# Side-chain swaps in an antibody Fv against Cmr5

Target, the CRISPR type III-B/RAMP module-associated protein Cmr5 from Halanaerobiales: MENKNVSLQISAYSYKCITEISDKKYKAKYKTIAKKLGQMILKNGLIQTLVFLHSKNKDEHKQLIKHLVKWWEKTSRLDGSLVTKEIDYEDEEMSTANQKALEKVTQLSSKNYKLYTKESLKLSIWLARLADGMIADEE

Starting Fv: VH: EVQLEESGPELVKPGASVKISCKASGYTFTDYLINWLRQKPGQGLEWIGWVVGDFDEYNEKFKDKATLTADTSSSIVYMHLSSLTSDDNAVYFCTRTDWGGTLEYWGEGTLLTVSS VL: DILMTQTPLSLPVSLGDQASISCRSSQSLLIYNDFTFLEWYLQKPGQSPTLLIYKLFTRYSGVPDRFSGSGSGTDFTLKISRVEAEDLGVYYCFQGFQEPYTFGAGTKLEVK

The predicted pose of the binder on its target:
Amino acid sequence: MENKNVSLQISAYSYKCITEISDKKYKAKYKTIAKKLGQMILKNGLIQTLVFLHSKNKDEHKQLIKHLVKWWEKTSRLDGSLVTKEIDYEDEEMSTANQKALEKVTQLSSKNYKLYTKESLKLSIWLARLADGMIADEE
Amino acid sequence: EVQLEESGPELVKPGASVKISCKASGYTFTDYLINWLRQKPGQGLEWIGWVVGDFDEYNEKFKDKATLTADTSSSIVYMHLSSLTSDDNAVYFCTRTDWGGTLEYWGEGTLLTVSS
Amino acid sequence: DILMTQTPLSLPVSLGDQASISCRSSQSLLIYNDFTFLEWYLQKPGQSPTLLIYKLFTRYSGVPDRFSGSGSGTDFTLKISRVEAEDLGVYYCFQGFQEPYTFGAGTKLEVK
């Protein structure tokens, strides 16, 4: 099991996420919700945060959920397969894939749920840092 | 106004444990992380770890020395240091960082003296 | 761990002189050529450190424009265009890019 440079992996991953968003019409809305993600998770928990984002289901919400799920798949600090095993964002509509991910999160053990929550908080730190620095506010 | 009020100086014997507190005010406590750092006499700064709510992260060097906790109802962060030796003599700072990692607000520091 | 190496460790100056402090990281902070998580702090005698510069070259609120940060990749510089008495103390560079977060050993700016 490799632990090397996980902080570097999360920053590089987050940079790619923000770069993907930076040419989209919804980039400012994504910035707004990304900057709030950490406090939402702390106050309401991961499941409730995902339920909220999925219920809104606009482009910025769908992308944010996808960015979380793809991080869970990538990071060596989780067994990402507990959620991502049957999800393929390349072959599925994003809202459908996001729904599957949410359903799997509700089935996590307490131990794994806490691990997923911690990873999501760590990602939210980086997404907020980079969105704040790289995306302009709405005109 | 953001303020971080650290507990007062500690004088302890080798082998003891100590718990240093950092009381935060002037902001929504759960919106920011608290970092802990130390500065040995005449030396530079070392990062110990951060805490927010029930979540913490540590510099591996301090993983067996320090335990960070937060009491969100009182807006106080605690650092527990165990098995103290003279190598632990230092000033310990708490700092608040935004989600971006910048150490914007600092406590005044807590002097820890471990002596026989 | 990312090692942060500062030079010089002691920098005696006359008031009014320009001062230049170097910081070198053992690994590139380059993922962000336009956006680097390098910071500078000043610790005056008997005080806690205070933030001067973040994101490589952005001055924190209230920091005079005689302070400027620059650099790229692994090599960073803090410049003070005209040193004043209130600028004396120890300067630290800091990377908050990769855990464990690390500081340079410090550069003491003092009157010669």

The site was mostly helical, taking in target residues around Tyr15, Gly38 to Lys43, and Lys114 to Met134. All structures and binding outcomes here came from computation, not experiment. Residues are numbered sequentially along each chain, and antibody residues are labelled heavy-chain or light-chain. Each round was compared with the template, the best design up to then.

## Round 1: light-chain F37Y and G96S

Binding-wise, the F37Y/G96S variant was predicted to be about unchanged, so the starting design remained the template. In CDR-L1, light-chain Tyr37 kept the phenylalanine's contacts with target Trp126 and Arg129 but lost Leu130. In CDR-L3, light-chain Ser96 retained the backbone hydrogen bond to Arg129 and added another, with no net benefit.

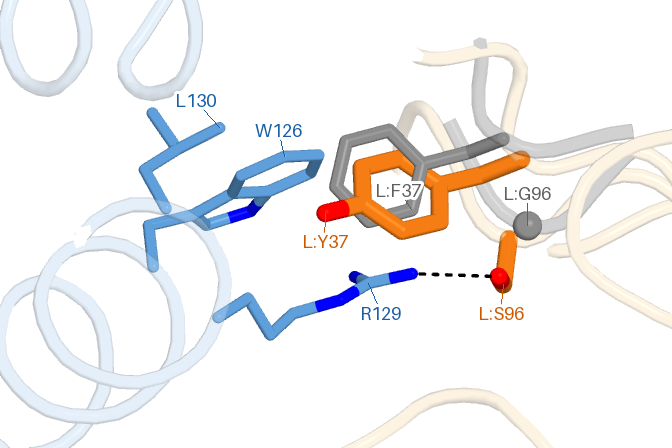
Light-chain F37Y and G96S near target Trp126, Arg129 and Leu130, with old side chains gray, new ones orange and target residues blue. Here and below, any dashes link polar atoms that lie close in one sampled model; the description keeps to bonds found in a majority of the models.

## Round 2: heavy-chain D31L

The sequence containing D31L was predicted to bind more tightly and became the template. In CDR-H1, heavy-chain Asp31 had formed a salt bridge with target Lys43, whereas leucine lay against Lys43 and Gln39. Exposed salt bridges often barely repay the cost of shedding water, so an uncharged side chain may have suited this spot better.

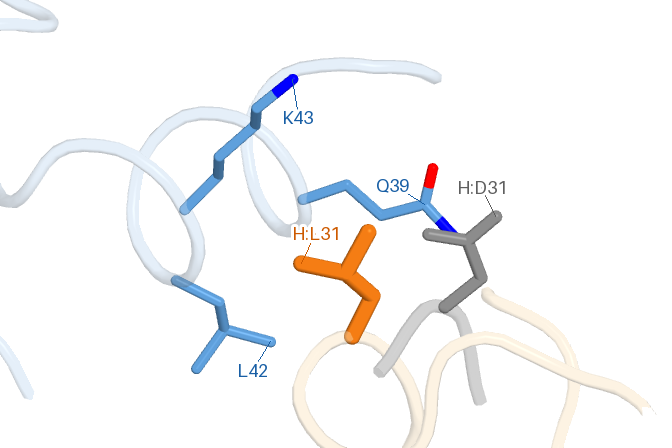
Heavy-chain D31L beside target Gln39, Leu42 and Lys43.

## Round 3: heavy-chain W99R and light-chain Y32L

The model said W99R with Y32L left the interface about as strong, and neither was kept. In CDR-H3, heavy-chain Trp99 had covered target Gly38, Gln39, Leu42 and Ile125, while arginine only grazed Arg129. In CDR-L1, light-chain Leu32 kept target Tyr15 but gave up the tyrosine's contacts with Ser11 and Ala12, including a hydrogen bond. The contacts did not explain why these losses cost so little.

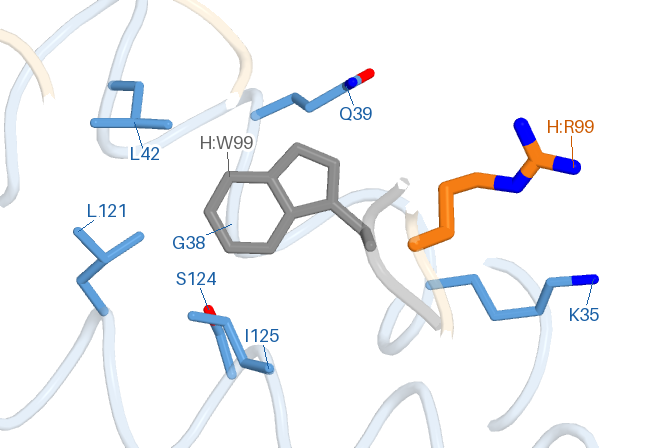
Heavy-chain W99R among target Lys35, Gly38, Gln39, Leu42, Leu121 and Ile125.

## Round 4: heavy-chain F55L and light-chain Y32A

The predicted verdict on F55L with Y32A was a gain, and both entered the template. In CDR-H2, heavy-chain Phe55 had touched target Lys114, Thr117, Lys118 and Leu121; leucine reached only Lys114. Light-chain Ala32 kept only Tyr15.

Elsewhere, heavy-chain Trp50 met target Lys118, heavy-chain Trp99 met Leu121, and light-chain Ile31 met Ser11. Trimming the rings may have let neighbors settle closer, though neither swap was tested alone.

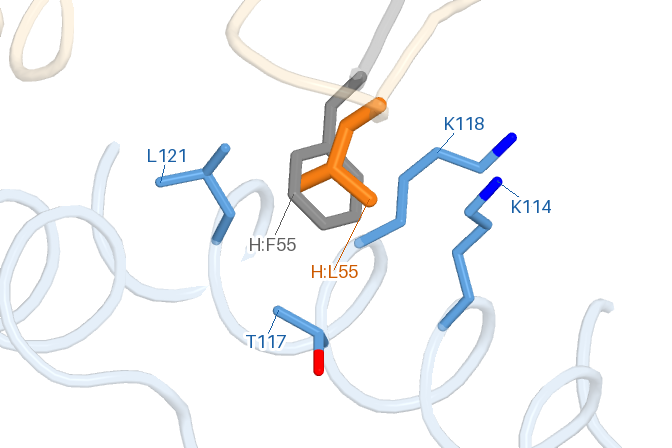
Heavy-chain F55L beside target Lys114, Thr117, Lys118 and Leu121.

## Round 5: light-chain F37I

Predicted binding was impaired in the F37I variant, which was dropped. Light-chain Phe37 had spanned target Trp126, Arg129 and Leu130, but isoleucine reached only Arg129. Since tyrosine had been tolerated in round 1, the position probably needed the reach and flat face of an aromatic ring.

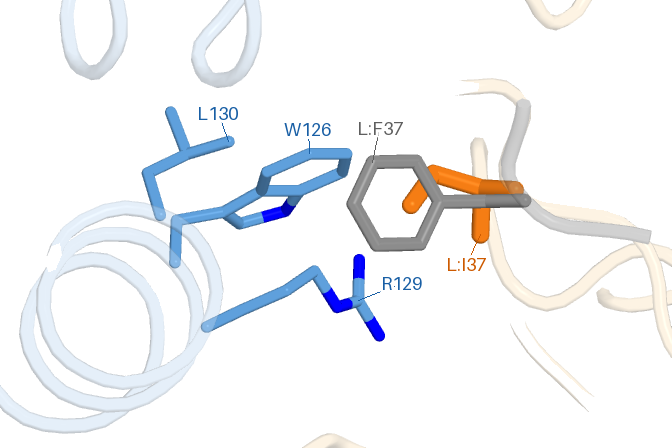
Light-chain F37I beside target Trp126, Arg129 and Leu130.

## Round 6: heavy-chain D56Q and E57Y

The sequence containing D56Q and E57Y was expected to bind far more loosely and was set aside. Heavy-chain Gln56 preserved the backbone hydrogen bond to target Lys118. Heavy-chain Tyr57 rested against Lys118 and Lys122, but the glutamate's salt bridges to both were gone. Removing two CDR-H2 acids opposite these lysines was the likely cost, although their shares could not be separated.

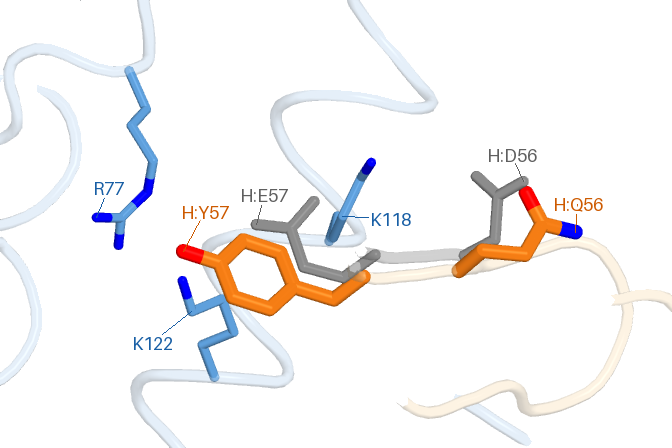
Heavy-chain D56Q and E57Y near target Arg77, Lys118 and Lys122.

## Round 7: heavy-chain Y32R and light-chain F35N

According to the model, Y32R with F35N weakened the interface, so the template stood. In CDR-H1, heavy-chain Tyr32 had hydrogen-bonded to target Gln39, while arginine found no steady partner. In CDR-L1, light-chain Phe35 had covered target Gly133 and Met134, a nonpolar patch that the small, polar asparagine only brushed. Either loss could have mattered.

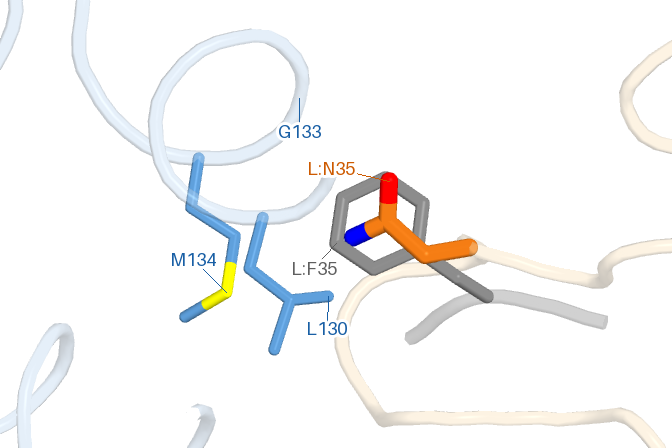
Light-chain F35N beside target Leu130, Gly133 and Met134.

## Round 8: heavy-chain Y32L and G100K

For Y32L with G100K, the computed verdict was a large loss, and both were discarded. Heavy-chain Leu32 could not replace the tyrosine's hydrogen bond to target Gln39. In CDR-H3, heavy-chain Lys100 kept the backbone bond to target Arg129 but introduced a long, positive side chain near that arginine. Neighboring Trp99 also left target Leu42, Leu121 and Ile125. Crowding or repulsion may have compounded the missing hydrogen bond.

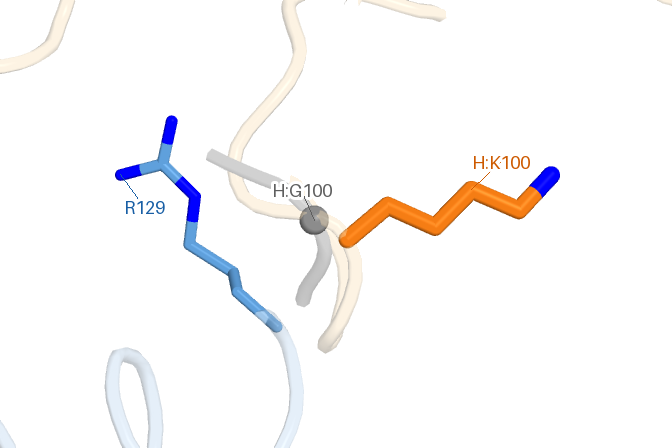
Heavy-chain G100K beside target Arg129.

## Round 9: heavy-chain G53Q and light-chain F35L

In predicted binding, the G53Q/F35L variant was improved, and it became the template. Heavy-chain Gly53 in CDR-H2 had made no lasting contact, whereas glutamine reached far enough to hydrogen-bond to the backbone of target Leu42. Light-chain Leu35 stayed on target Gly133 and released Met134, which light-chain Ala32 picked up. Light-chain Ile31 gained Leu130, and heavy-chain Trp50 gained Lys122. The new bond and this repacking could both have contributed.

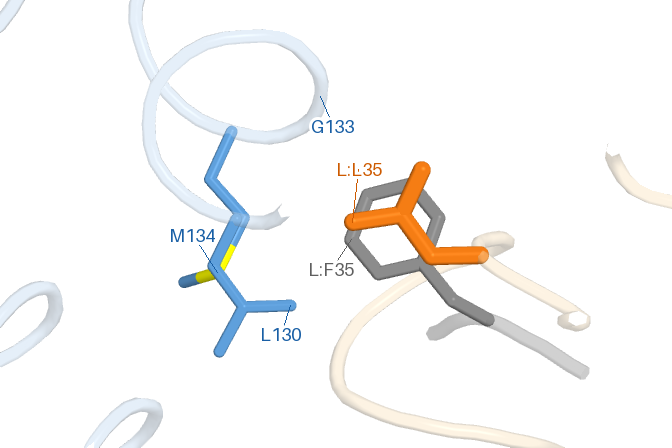
Light-chain F35L beside target Leu130, Gly133 and Met134.

## Round 10: heavy-chain W99Q and G100T

The sequence containing W99Q and G100T was modelled as binding about as tightly, and the template stayed. Heavy-chain Gln99 held none of the tryptophan's contacts, again at little apparent cost. Heavy-chain Thr100 kept the backbone bond to target Arg129. Glycine was therefore not essential, and lysine's length or charge looked the likelier problem at that position.

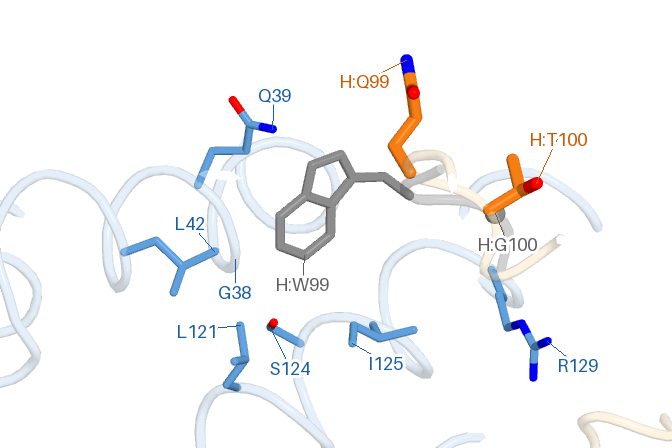
Heavy-chain W99Q and G100T near target Gly38, Gln39, Leu42, Leu121, Ile125 and Arg129.

## Round 11: heavy-chain L31Q and W99T

The model said L31Q with W99T left interface strength about level, and neither was carried forward. Heavy-chain Leu31 had been resting on target Leu42 and Lys43; glutamine only skimmed these and Gln39. Heavy-chain Thr99 had no steady partner. This suggested that round 2 owed more to removing aspartate than to leucine's packing.

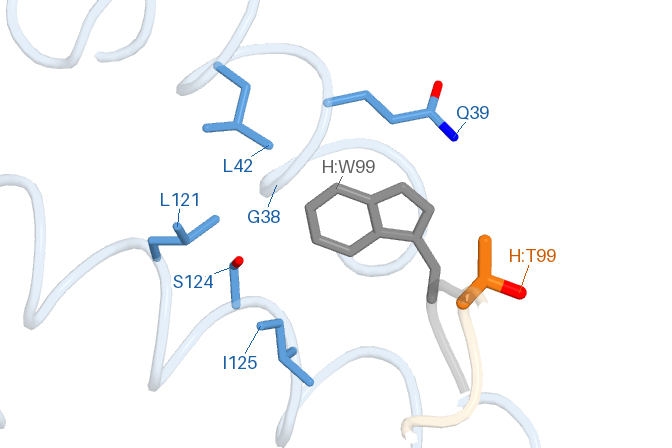
Heavy-chain W99T among target Gly38, Gln39, Leu42, Leu121, Ser124 and Ile125.

## Round 12: heavy-chain L55P and light-chain L35V

The predicted verdict on L55P with L35V was a large loss, leaving the template in place. Heavy-chain Leu55 had touched target Lys114 and Lys118, and light-chain Leu35 had touched Gly133. The variant could not be placed reliably on the target, so its contacts were unknown. Proline may have distorted CDR-H2, but the shorter valine could not be ruled out.

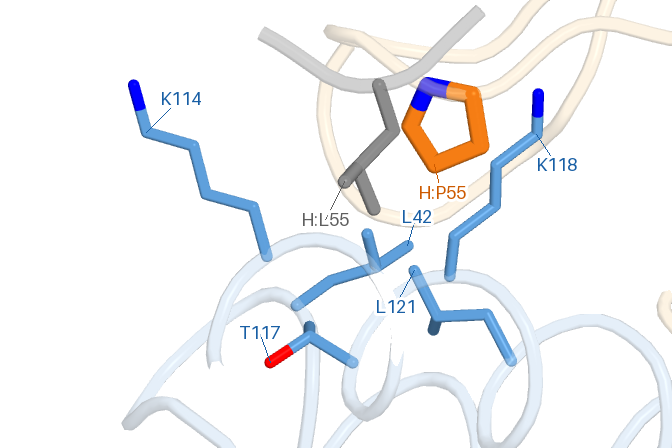
Heavy-chain L55P with target Leu42, Lys114, Thr117, Lys118 and Leu121.

## Round 13: heavy-chain W50E and light-chain F97H

Binding-wise, the W50E/F97H variant was predicted to be badly impaired, and it was dropped. Heavy-chain Trp50 had lain against target Lys118 and Lys122. Glutamate formed a salt bridge with Lys122, but heavy-chain Glu57 lost its own bridge to that lysine. In CDR-L3, light-chain Phe97 had contacted target Ser11 and Trp126, whereas histidine made only glancing contacts. New salt bridges, including others to target Lys114 and Arg77, apparently could not replace the lost packing.

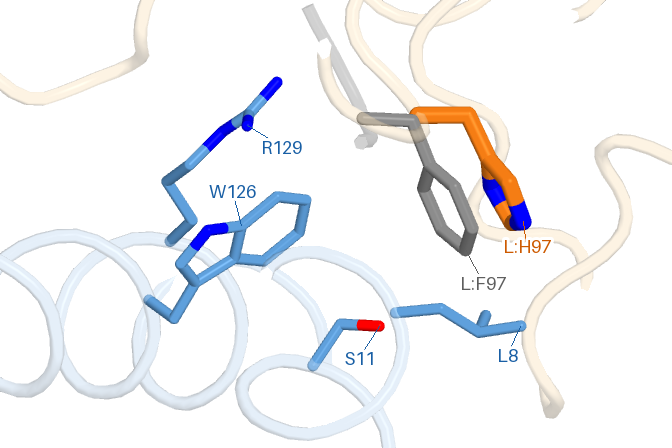
Light-chain F97H beside target Leu8, Ser11, Trp126 and Arg129.

## Round 14: heavy-chain W99T and light-chain I31W

The sequence containing W99T and I31W was predicted to bind far more loosely and was not kept. Heavy-chain Thr99 barely reached target Ile125 and Arg129. In CDR-L1, light-chain Trp31 retained the isoleucine's contacts with target Tyr15 and Leu130 and added Ser11. Because W99T had been tolerated in round 11, suspicion fell on I31W. Its ring may have been too bulky, though the contacts alone did not show this.

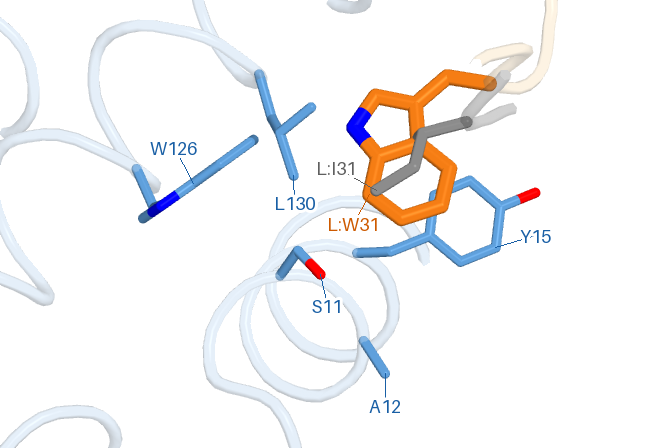
Light-chain I31W among target Ser11, Ala12, Tyr15, Trp126 and Leu130.

## Round 15: heavy-chain W99N and light-chain I31V

By the model's account, W99N with I31V left the interface about as strong, so the template stood. Heavy-chain Asn99 traded the tryptophan's broad packing for a hydrogen bond to target Gln39. Light-chain Val31 kept both Tyr15 and Leu130, suggesting that a compact aliphatic side chain sufficed.

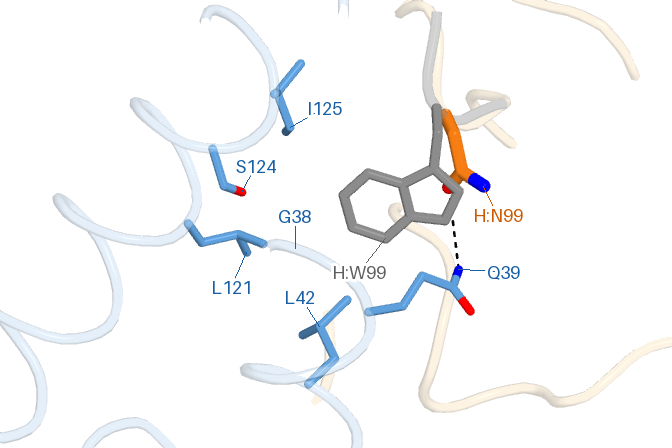
Heavy-chain W99N among target Gly38, Gln39, Leu42, Leu121, Ser124 and Ile125.

## The final design

The best design was the round 9 template, carrying heavy-chain D31L, G53Q and F55L with light-chain Y32A and F35L. It was predicted to bind far better than the starting Fv, with a confidently modelled interface.

Final Fv: VH: EVQLEESGPELVKPGASVKISCKASGYTFTLYLINWLRQKPGQGLEWIGWVVQDLDEYNEKFKDKATLTADTSSSIVYMHLSSLTSDDNAVYFCTRTDWGGTLEYWGEGTLLTVSS VL: DILMTQTPLSLPVSLGDQASISCRSSQSLLIANDLTFLEWYLQKPGQSPTLLIYKLFTRYSGVPDRFSGSGSGTDFTLKISRVEAEDLGVYYCFQGFQEPYTFGAGTKLEVK

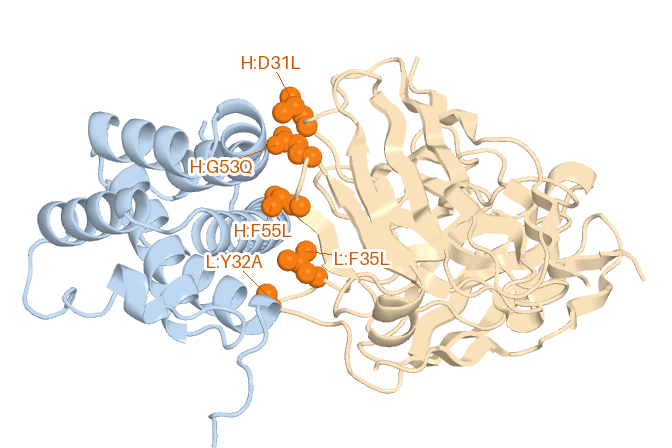
The whole final complex, with the target pale blue, the binder pale orange and side chains that differ from the start as orange spheres.

## What Cmr5 wanted from a binder

The clearest evidence came from single swaps: the predictions favored an aromatic ring at light-chain 37, against target Trp126 and Arg129, and an uncharged residue at heavy-chain 31, near Lys43.

Less certainly, from paired swaps, they favored heavy-chain Trp50, Asp56 and Glu57 facing target Lys118 and Lys122, with heavy-chain Tyr32 and Gln53 hydrogen-bonding to Gln39 and the Leu42 backbone. Light-chain Phe97 suited target Trp126. Modest aliphatic side chains did well at heavy-chain 55 and light-chain 31, 32 and 35. Heavy-chain 99, despite tryptophan's broad contact, tolerated several polar replacements.

The predictions disfavored isoleucine at light-chain 37 and neutralizing heavy-chain 56 and 57 together. They also cautioned against proline at heavy-chain 55, lysine at heavy-chain 100, tryptophan at light-chain 31, and giving up the rings at heavy-chain 32, heavy-chain 50 or light-chain 97.